Client: My target is a DUF3006 domain-containing protein from Clostridium, with this sequence: MKESHFIVDRIEGRSLVLQNRNAEIIIIDKTNVEDEVSEGDILVKISKNRYIVNREETDKRKTKIDNLMKGMWED

The starting design is a 76-residue minibinder: SSYERFYNIKQGEKFLEEIRRLIESGKLSVDQRIMARGFAEQVEKVLKEREKRKEEEVVRELRRLARLFYMVVLLQ

Computed backbone of the complex, before any changes:
């Protein structure tokens, strides 16, 4: 994951709990993100208090995770 | 997605076993191993304290940890 990229860990009220590529926690206000945000989205920091959702990276990583997690299910 | 396919506590226990196996495998970098140990501790804590919470909340938390582990530790 690139330095400017963050995963939305969870949403707590007005706050978003993010993790960076080192699993470090960063907390921002919802209003710092221009787009609608959901847990698991990848955000890109474009300036000090401004983030956007990277839909392409979000979808790409979700697909990779699906492939990696095959076979972990109890059938 | 696959991380949303966690249906029960048993799959959370299998996930914990998989993290531990990866830590011992020699396949992870030093930084990945440190992070993986942190995730293993969190998963273990959720499983240990599961009777204090509704099952659906426990499963949701385990699913969240799995998503983060793959997104942050493995996919780097």
């Amino acid at each position: 994951m690139k330095e400017s990229h963050f995963i939305v860990d969870r949403i707590e009220g007005r706050s978003l709990v993010l993790q960076n590529r080192n699993a470090e926690i960063i907390i921002i206000d919802k209003t710092n993100v221009e787009d609608e945000v959901s847990e698991g989205d990848i955000l890109v920091k474009i300036s000090k208090n401004r983030y956007i959702v990277n839909r392409e990276e979000t979808d790409k990583r979700k697909t990779k995770i699906d492939n990696l997690m095959k076979g972990m299910w109890e059938d | 997605s696959s991380y949303e396919r966690f249906y029960n506590i048993k799959q959370g226990e299998k996930f914990l076993e998989e993290i531990r196996r990866l830590i011992e495998s020699g396949k992870l970098s030093v930084d990945q191993r440190i992070m993986a140990r942190g995730f293993a501790e969190q998963v273990e804590k959720v499983l240990k304290e599961r009777e204090k919470r509704k099952e659906e909340e426990v499963v949701r938390e385990l699913r969240r940890l799995a998503r983060l582990f793959y997104m942050v530790v493995l996919l780097q």

How does it sit on the target?

Consultant: The prediction cannot place it with confidence, so it has no contacts to rely on. All structures and outcomes here are computed, not measured, with changes in binding reflecting how a structure prediction model rates each variant's interface. Each trial makes one substitution in the parent sequence, meaning the best design so far, and is judged against it.

Client: Does V72F, in the binder's third helix, reduce binding to the target?

Consultant: Yes, it is predicted to reduce it. A small branched side chain becomes a large aromatic one, but neither version has a dependable placement, so contacts cannot explain the loss. The starting design remains the parent sequence.

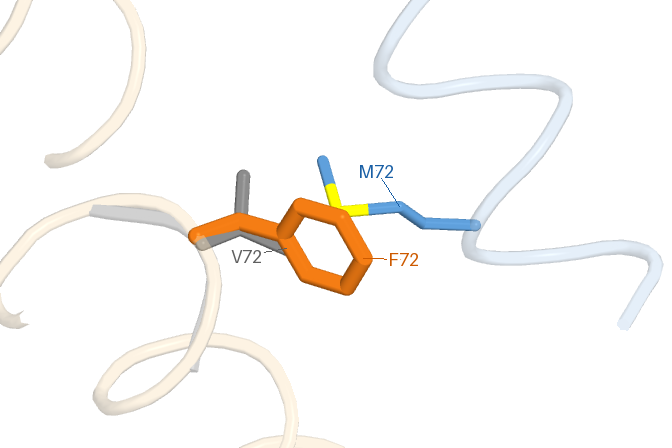
V72F near target M72, with the old binder laid onto the new pose, the old side chain gray, the new one orange and the target residue blue. Dashes in these pictures mark polar contacts in a single prediction; the text goes by what most predictions agree on, which may be fewer bonds.

Client: Should I expect R5N, in the first helix, to boost binding?

Consultant: No, expect about the same binding. Trading a long, positive arginine for a short, neutral amide leaves the binder's position unresolved, and the substitution is not kept.

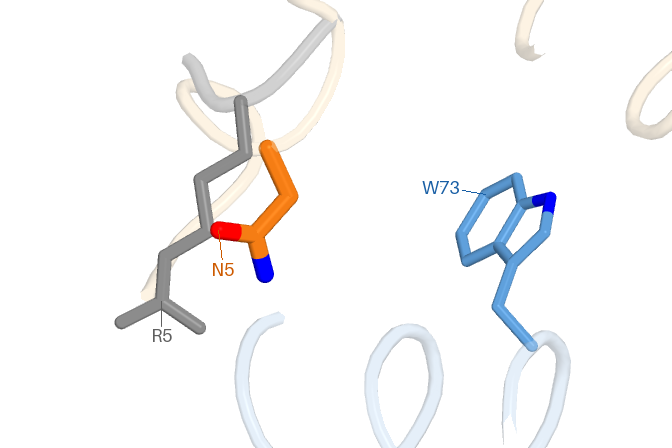
Close-up of R5N with target W73.

Client: Is L75F, near the end of the third helix, deleterious to binding?

Consultant: Yes, it is predicted to be deleterious. The side chain stays hydrophobic but grows into a ring. With no trustworthy complex for either version, the cause is unclear, and L75 stays.

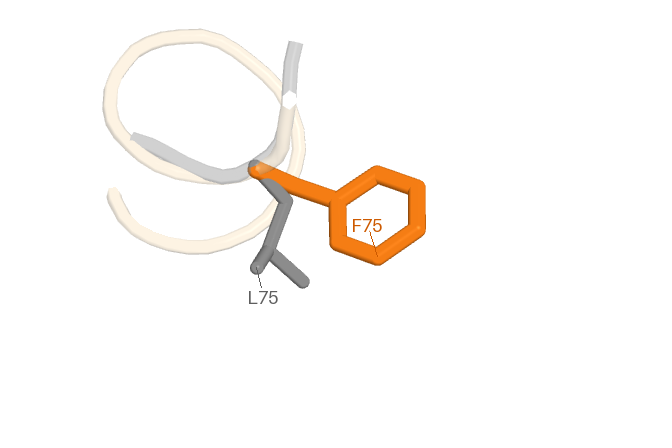
L75F, with the old binder laid onto the new pose and no target residue close enough to draw.

Client: Which direction does binding move with R64A?

Consultant: Downward, in the prediction. Alanine removes a positive charge and most of the side chain from this third-helix position. It generally suits helices, but the binder still finds no definite site, and R64 is retained.

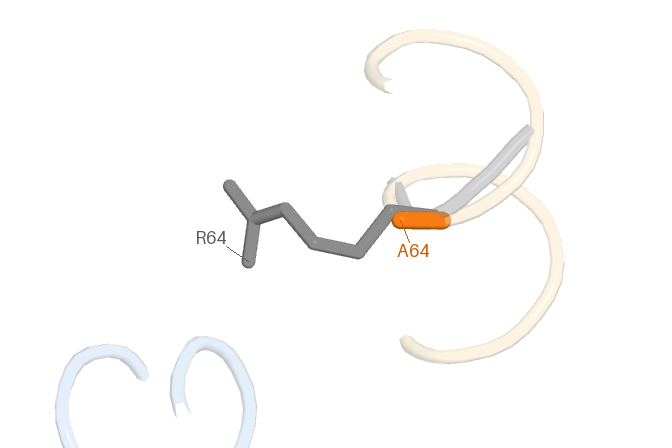
R64A, with the old binder overlaid on the new pose and no target residue in drawing range.

Client: Could Y3E strengthen the binder's hold on the target?

Consultant: No, it is expected to weaken it. An aromatic residue at the start of the first helix becomes acidic. Neither version docks convincingly, so I cannot point to a lost interaction. The parent sequence keeps Y3.

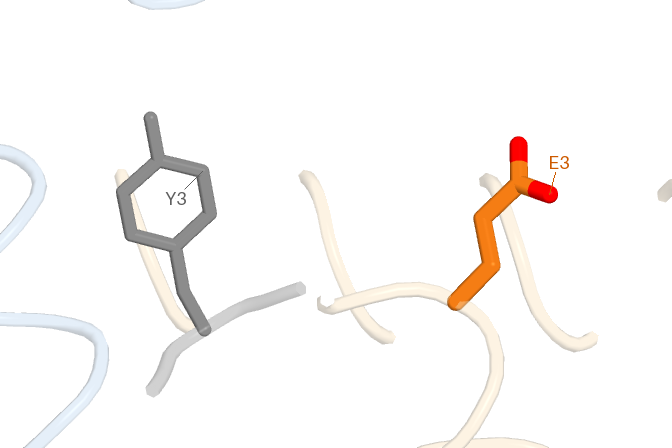
Y3E, with the old binder superimposed on the new pose and no target residue near enough to show.

Client: Does Q11R reduce binding?

Consultant: No, predicted binding holds roughly level. Arginine adds length and positive charge to the first helix without settling where the binder sits, and it is not carried forward.

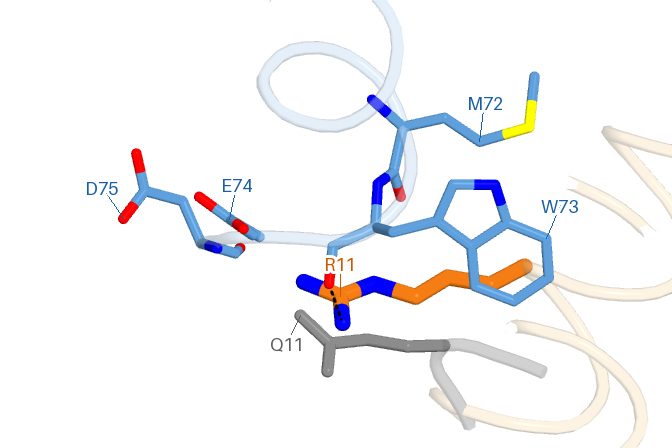
Close-up of Q11R with target M72, W73, E74 and D75.

Client: Should I expect V72A to boost binding?

Consultant: No, expect a decline. Both alanine and phenylalanine fare worse than valine here, which may mean its size or shape matters, although there is no reliable geometry to confirm that. V72 stays.

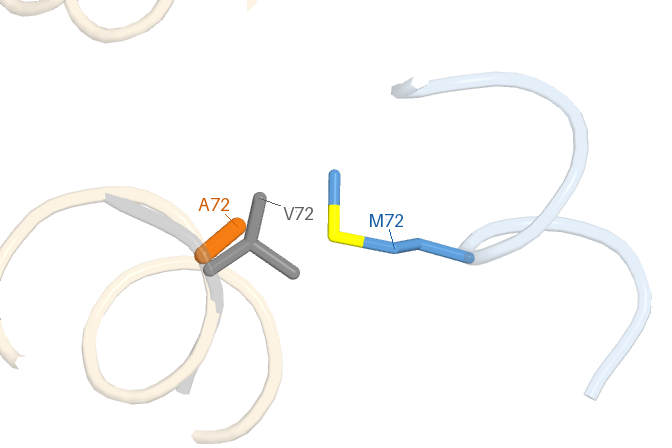
V72A near target M72, with the old binder laid onto the new pose.

Client: Is E18Q, in the first helix, deleterious?

Consultant: Yes, modelled binding suffers. Glutamine has nearly the shape of glutamate but lacks its charge, so the charge may be useful. The placement is too uncertain to name a partner for it, and E18 is kept.

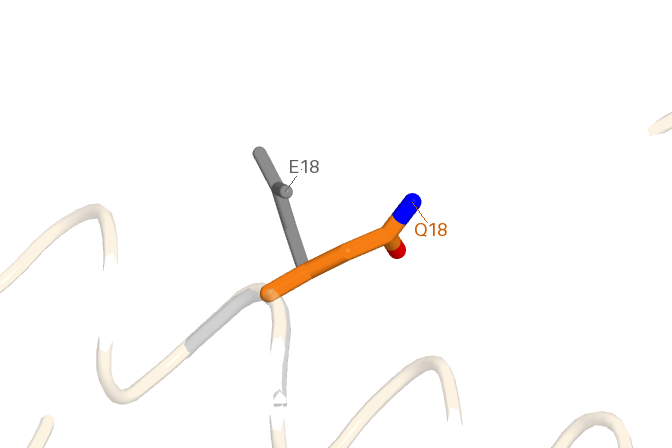
E18Q, with the old binder overlaid on the new pose and no target residue close enough to draw.

Client: Which way does binding move with F6I?

Consultant: Downward, as computed. A flat ring on the first helix becomes a beta-branched side chain, generally less comfortable in a helix. That is only a possible reason, since neither version is placed securely. F6 remains.

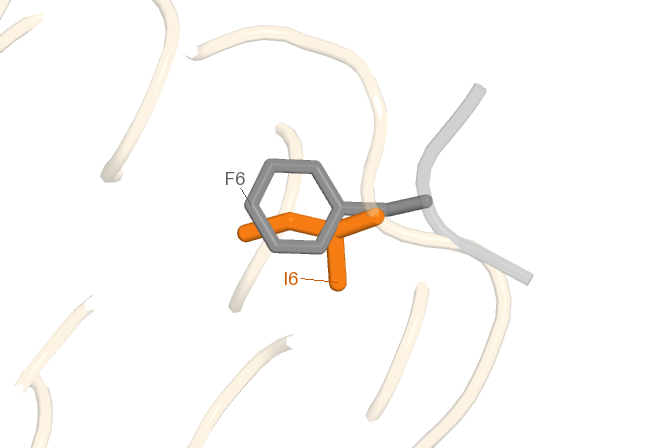
F6I, with the old binder superimposed on the new pose and no target residue in drawing range.

Client: Could Q11N boost affinity for the target?

Consultant: No, it lowers predicted affinity, and Q11 stays. Asparagine keeps the amide but is shorter and less favorable in helices. Since arginine is tolerated here, reach or helix preference may matter, though there are no credible contacts to check this against.

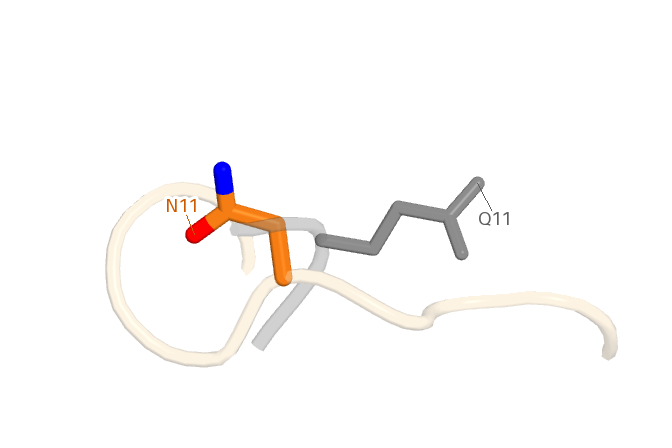
Q11N, with the old binder laid onto the new pose and no target residue near enough to show.

Client: Does R67V reduce binding?

Consultant: Yes, the prediction is weaker binding. A long, charged side chain on the third helix becomes short and hydrophobic. The arrangement of the complex is uncertain before and after, leaving the decline unexplained. The parent sequence is still the starting design.

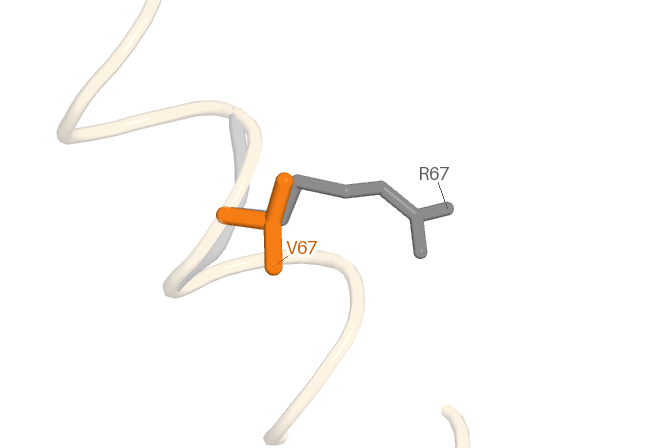
R67V, with the old binder overlaid on the new pose and no target residue close enough to draw.

Client: Should I expect M71F, also in the third helix, to boost binding?

Consultant: Yes, a boost is predicted. With methionine the binder has no settled position, whereas with phenylalanine it takes up a definite one. The ring rests against target strand residues H5, F6, I7, N20 and I42, along with R21 in a target loop.

A plausible reading is that a broad, rigid ring fits this partly hydrophobic patch better than a flexible methionine and anchors the helix. M71F becomes part of the parent sequence.

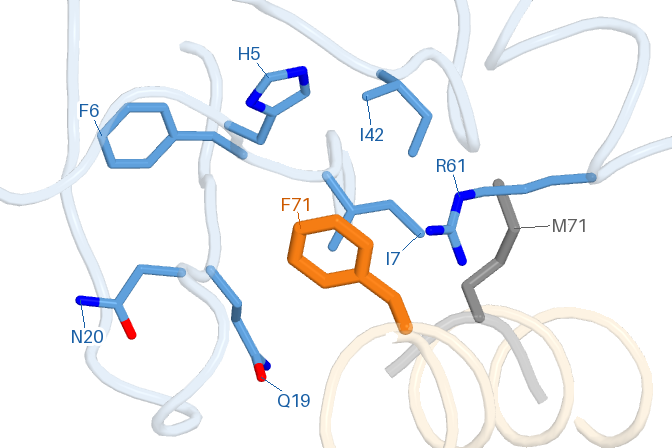
Close-up of M71F with target H5, F6, I7, Q19, N20, I42 and R61.

Client: Is F71D deleterious to binding?

Consultant: Yes, severely so in the prediction. The ring that lies against the target's strands is gone, and the binder can no longer be placed reliably. Aspartate is short, and its charge is costly to bury beside residues such as the target's I7 and I42. Together with the methionine result, this suggests that the docking depends on the ring's fit. The parent sequence keeps F71.

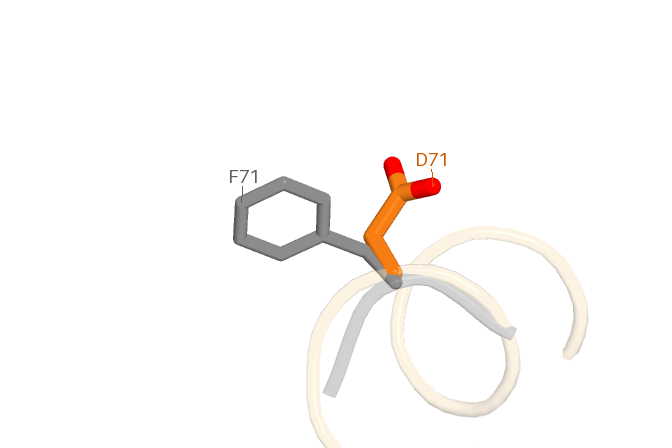
F71D, with the old binder laid onto the new pose and no target residue in drawing range.

Client: Which direction does binding move with A66L, in the same helix?

Consultant: Upward, by a large predicted margin. Alanine touches only I65 in the target's helix. Leucine keeps that contact and also reaches target M69, a turn further along, and W73 in the loop beyond.

The effect spreads to the binder's first helix, where K14, F15 and E18 now lie against target W73. In exchange, binder Q11 loses contact with target M72, and binder Y70 with target I65. My inference is that leucine fills a hydrophobic gap and helps seat the tryptophan where both binder helices can hold it. A66L joins M71F in the parent sequence.

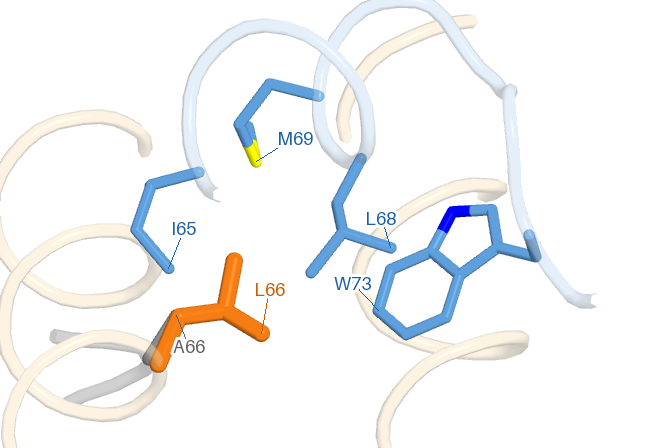
Close-up of A66L with target I65, L68, M69 and W73.

Client: Could Y70D tighten binding to the target?

Consultant: No, it is expected to weaken it greatly. This third-helix tyrosine lies against K64 and L68 of the target's helix. Aspartate forms salt bridges with target R61 and K64 and touches K64 and I65, but no longer reaches L68.

Elsewhere, binder L66 picks up target L68, and binder L75 meets target R61. However, binder Q11 loses its hydrogen bond to target W73, and binder R63 comes away from target I65. The new salt bridges apparently cannot repay the loss of the ring and these other contacts, perhaps because water competes for exposed charges. Y70 is retained.

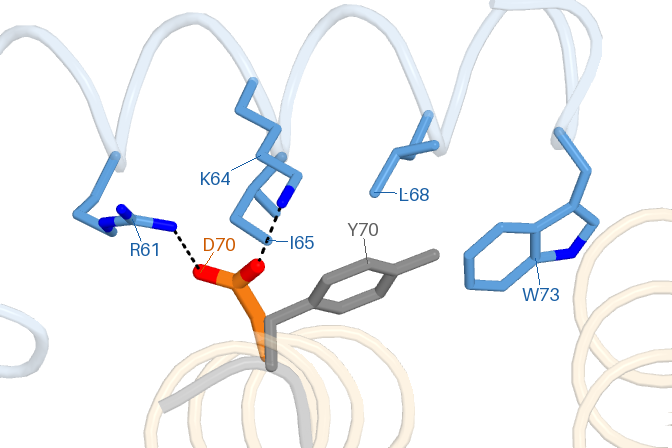
Close-up of Y70D with target R61, K64, I65, L68 and W73.

Client: Does Y7R, in the first helix, reduce binding?

Consultant: Yes, predicted binding falls sharply. Tyrosine rests against target K70 and hydrogen-bonds to the backbone of K70 and G71. Arginine does neither, and only grazes target D75.

Binder F15 and E18 also lose contact with target W73, while binder Q11 trades its hydrogen bond to W73 for simple packing. New contacts from binder L66 to target L68 and binder R67 to target I65 do not compensate. The tyrosine probably steadies the stretch of target leading to W73, helping the first helix close around it. The parent sequence keeps Y7.

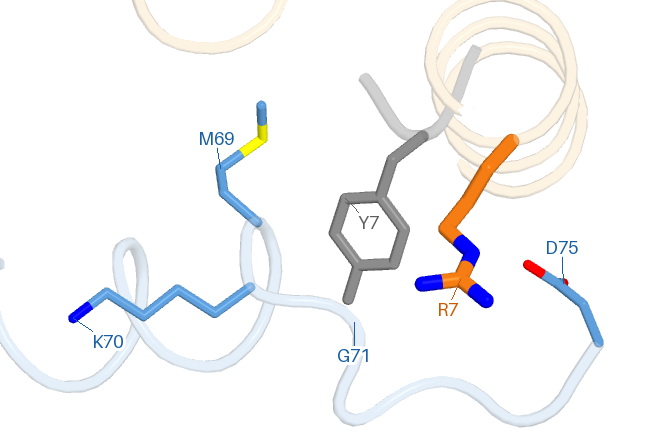
Close-up of Y7R with target M69, K70, G71 and D75.

Client: Which design comes out best overall?

Consultant: The one carrying M71F and A66L. Its modelled interface is confident, and its predicted binding is far better than that of the starting design. Its sequence is: SSYERFYNIKQGEKFLEEIRRLIESGKLSVDQRIMARGFAEQVEKVLKEREKRKEEEVVRELRRLLRLFYFVVLLQ

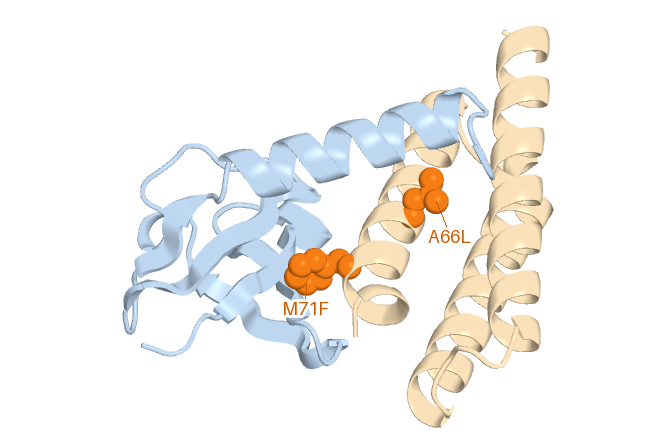
The whole final complex, with the target pale blue, the binder pale orange and the substituted side chains L66 and F71 as orange spheres.

Client: What does this target want from a binder?

Consultant: The predictions favor well-fitted hydrophobic side chains on two patches. On the target's strands, they favor phenylalanine at binder position 71, flanked by L68 against target D9, V72 against target Q19 and A23, and L75 against target R21. On the target's helix and the following loop, they favor leucine at binder position 66 to reach I65, M69 and W73, and tyrosine at 70 to cover K64 and L68.

The binder's first helix completes that patch. Y7 hydrogen-bonds to the target's backbone, and Q11 to target W73, while K14, F15 and E18 surround that tryptophan. Arginines on the third helix supply complementary charge, with binder R63, R64 and R67 forming salt bridges to target D66, D9 and E39 respectively, though R64 also sits near the positive target R10. The trials at binder positions 11, 18, 64, 67, 72 and 75 precede a reliable docking, so their roles are less firmly established.

Above all, the predictions argue against replacing the binder's interface rings with charged side chains, as in F71D, Y70D and Y7R, even where the target offers an opposite charge nearby.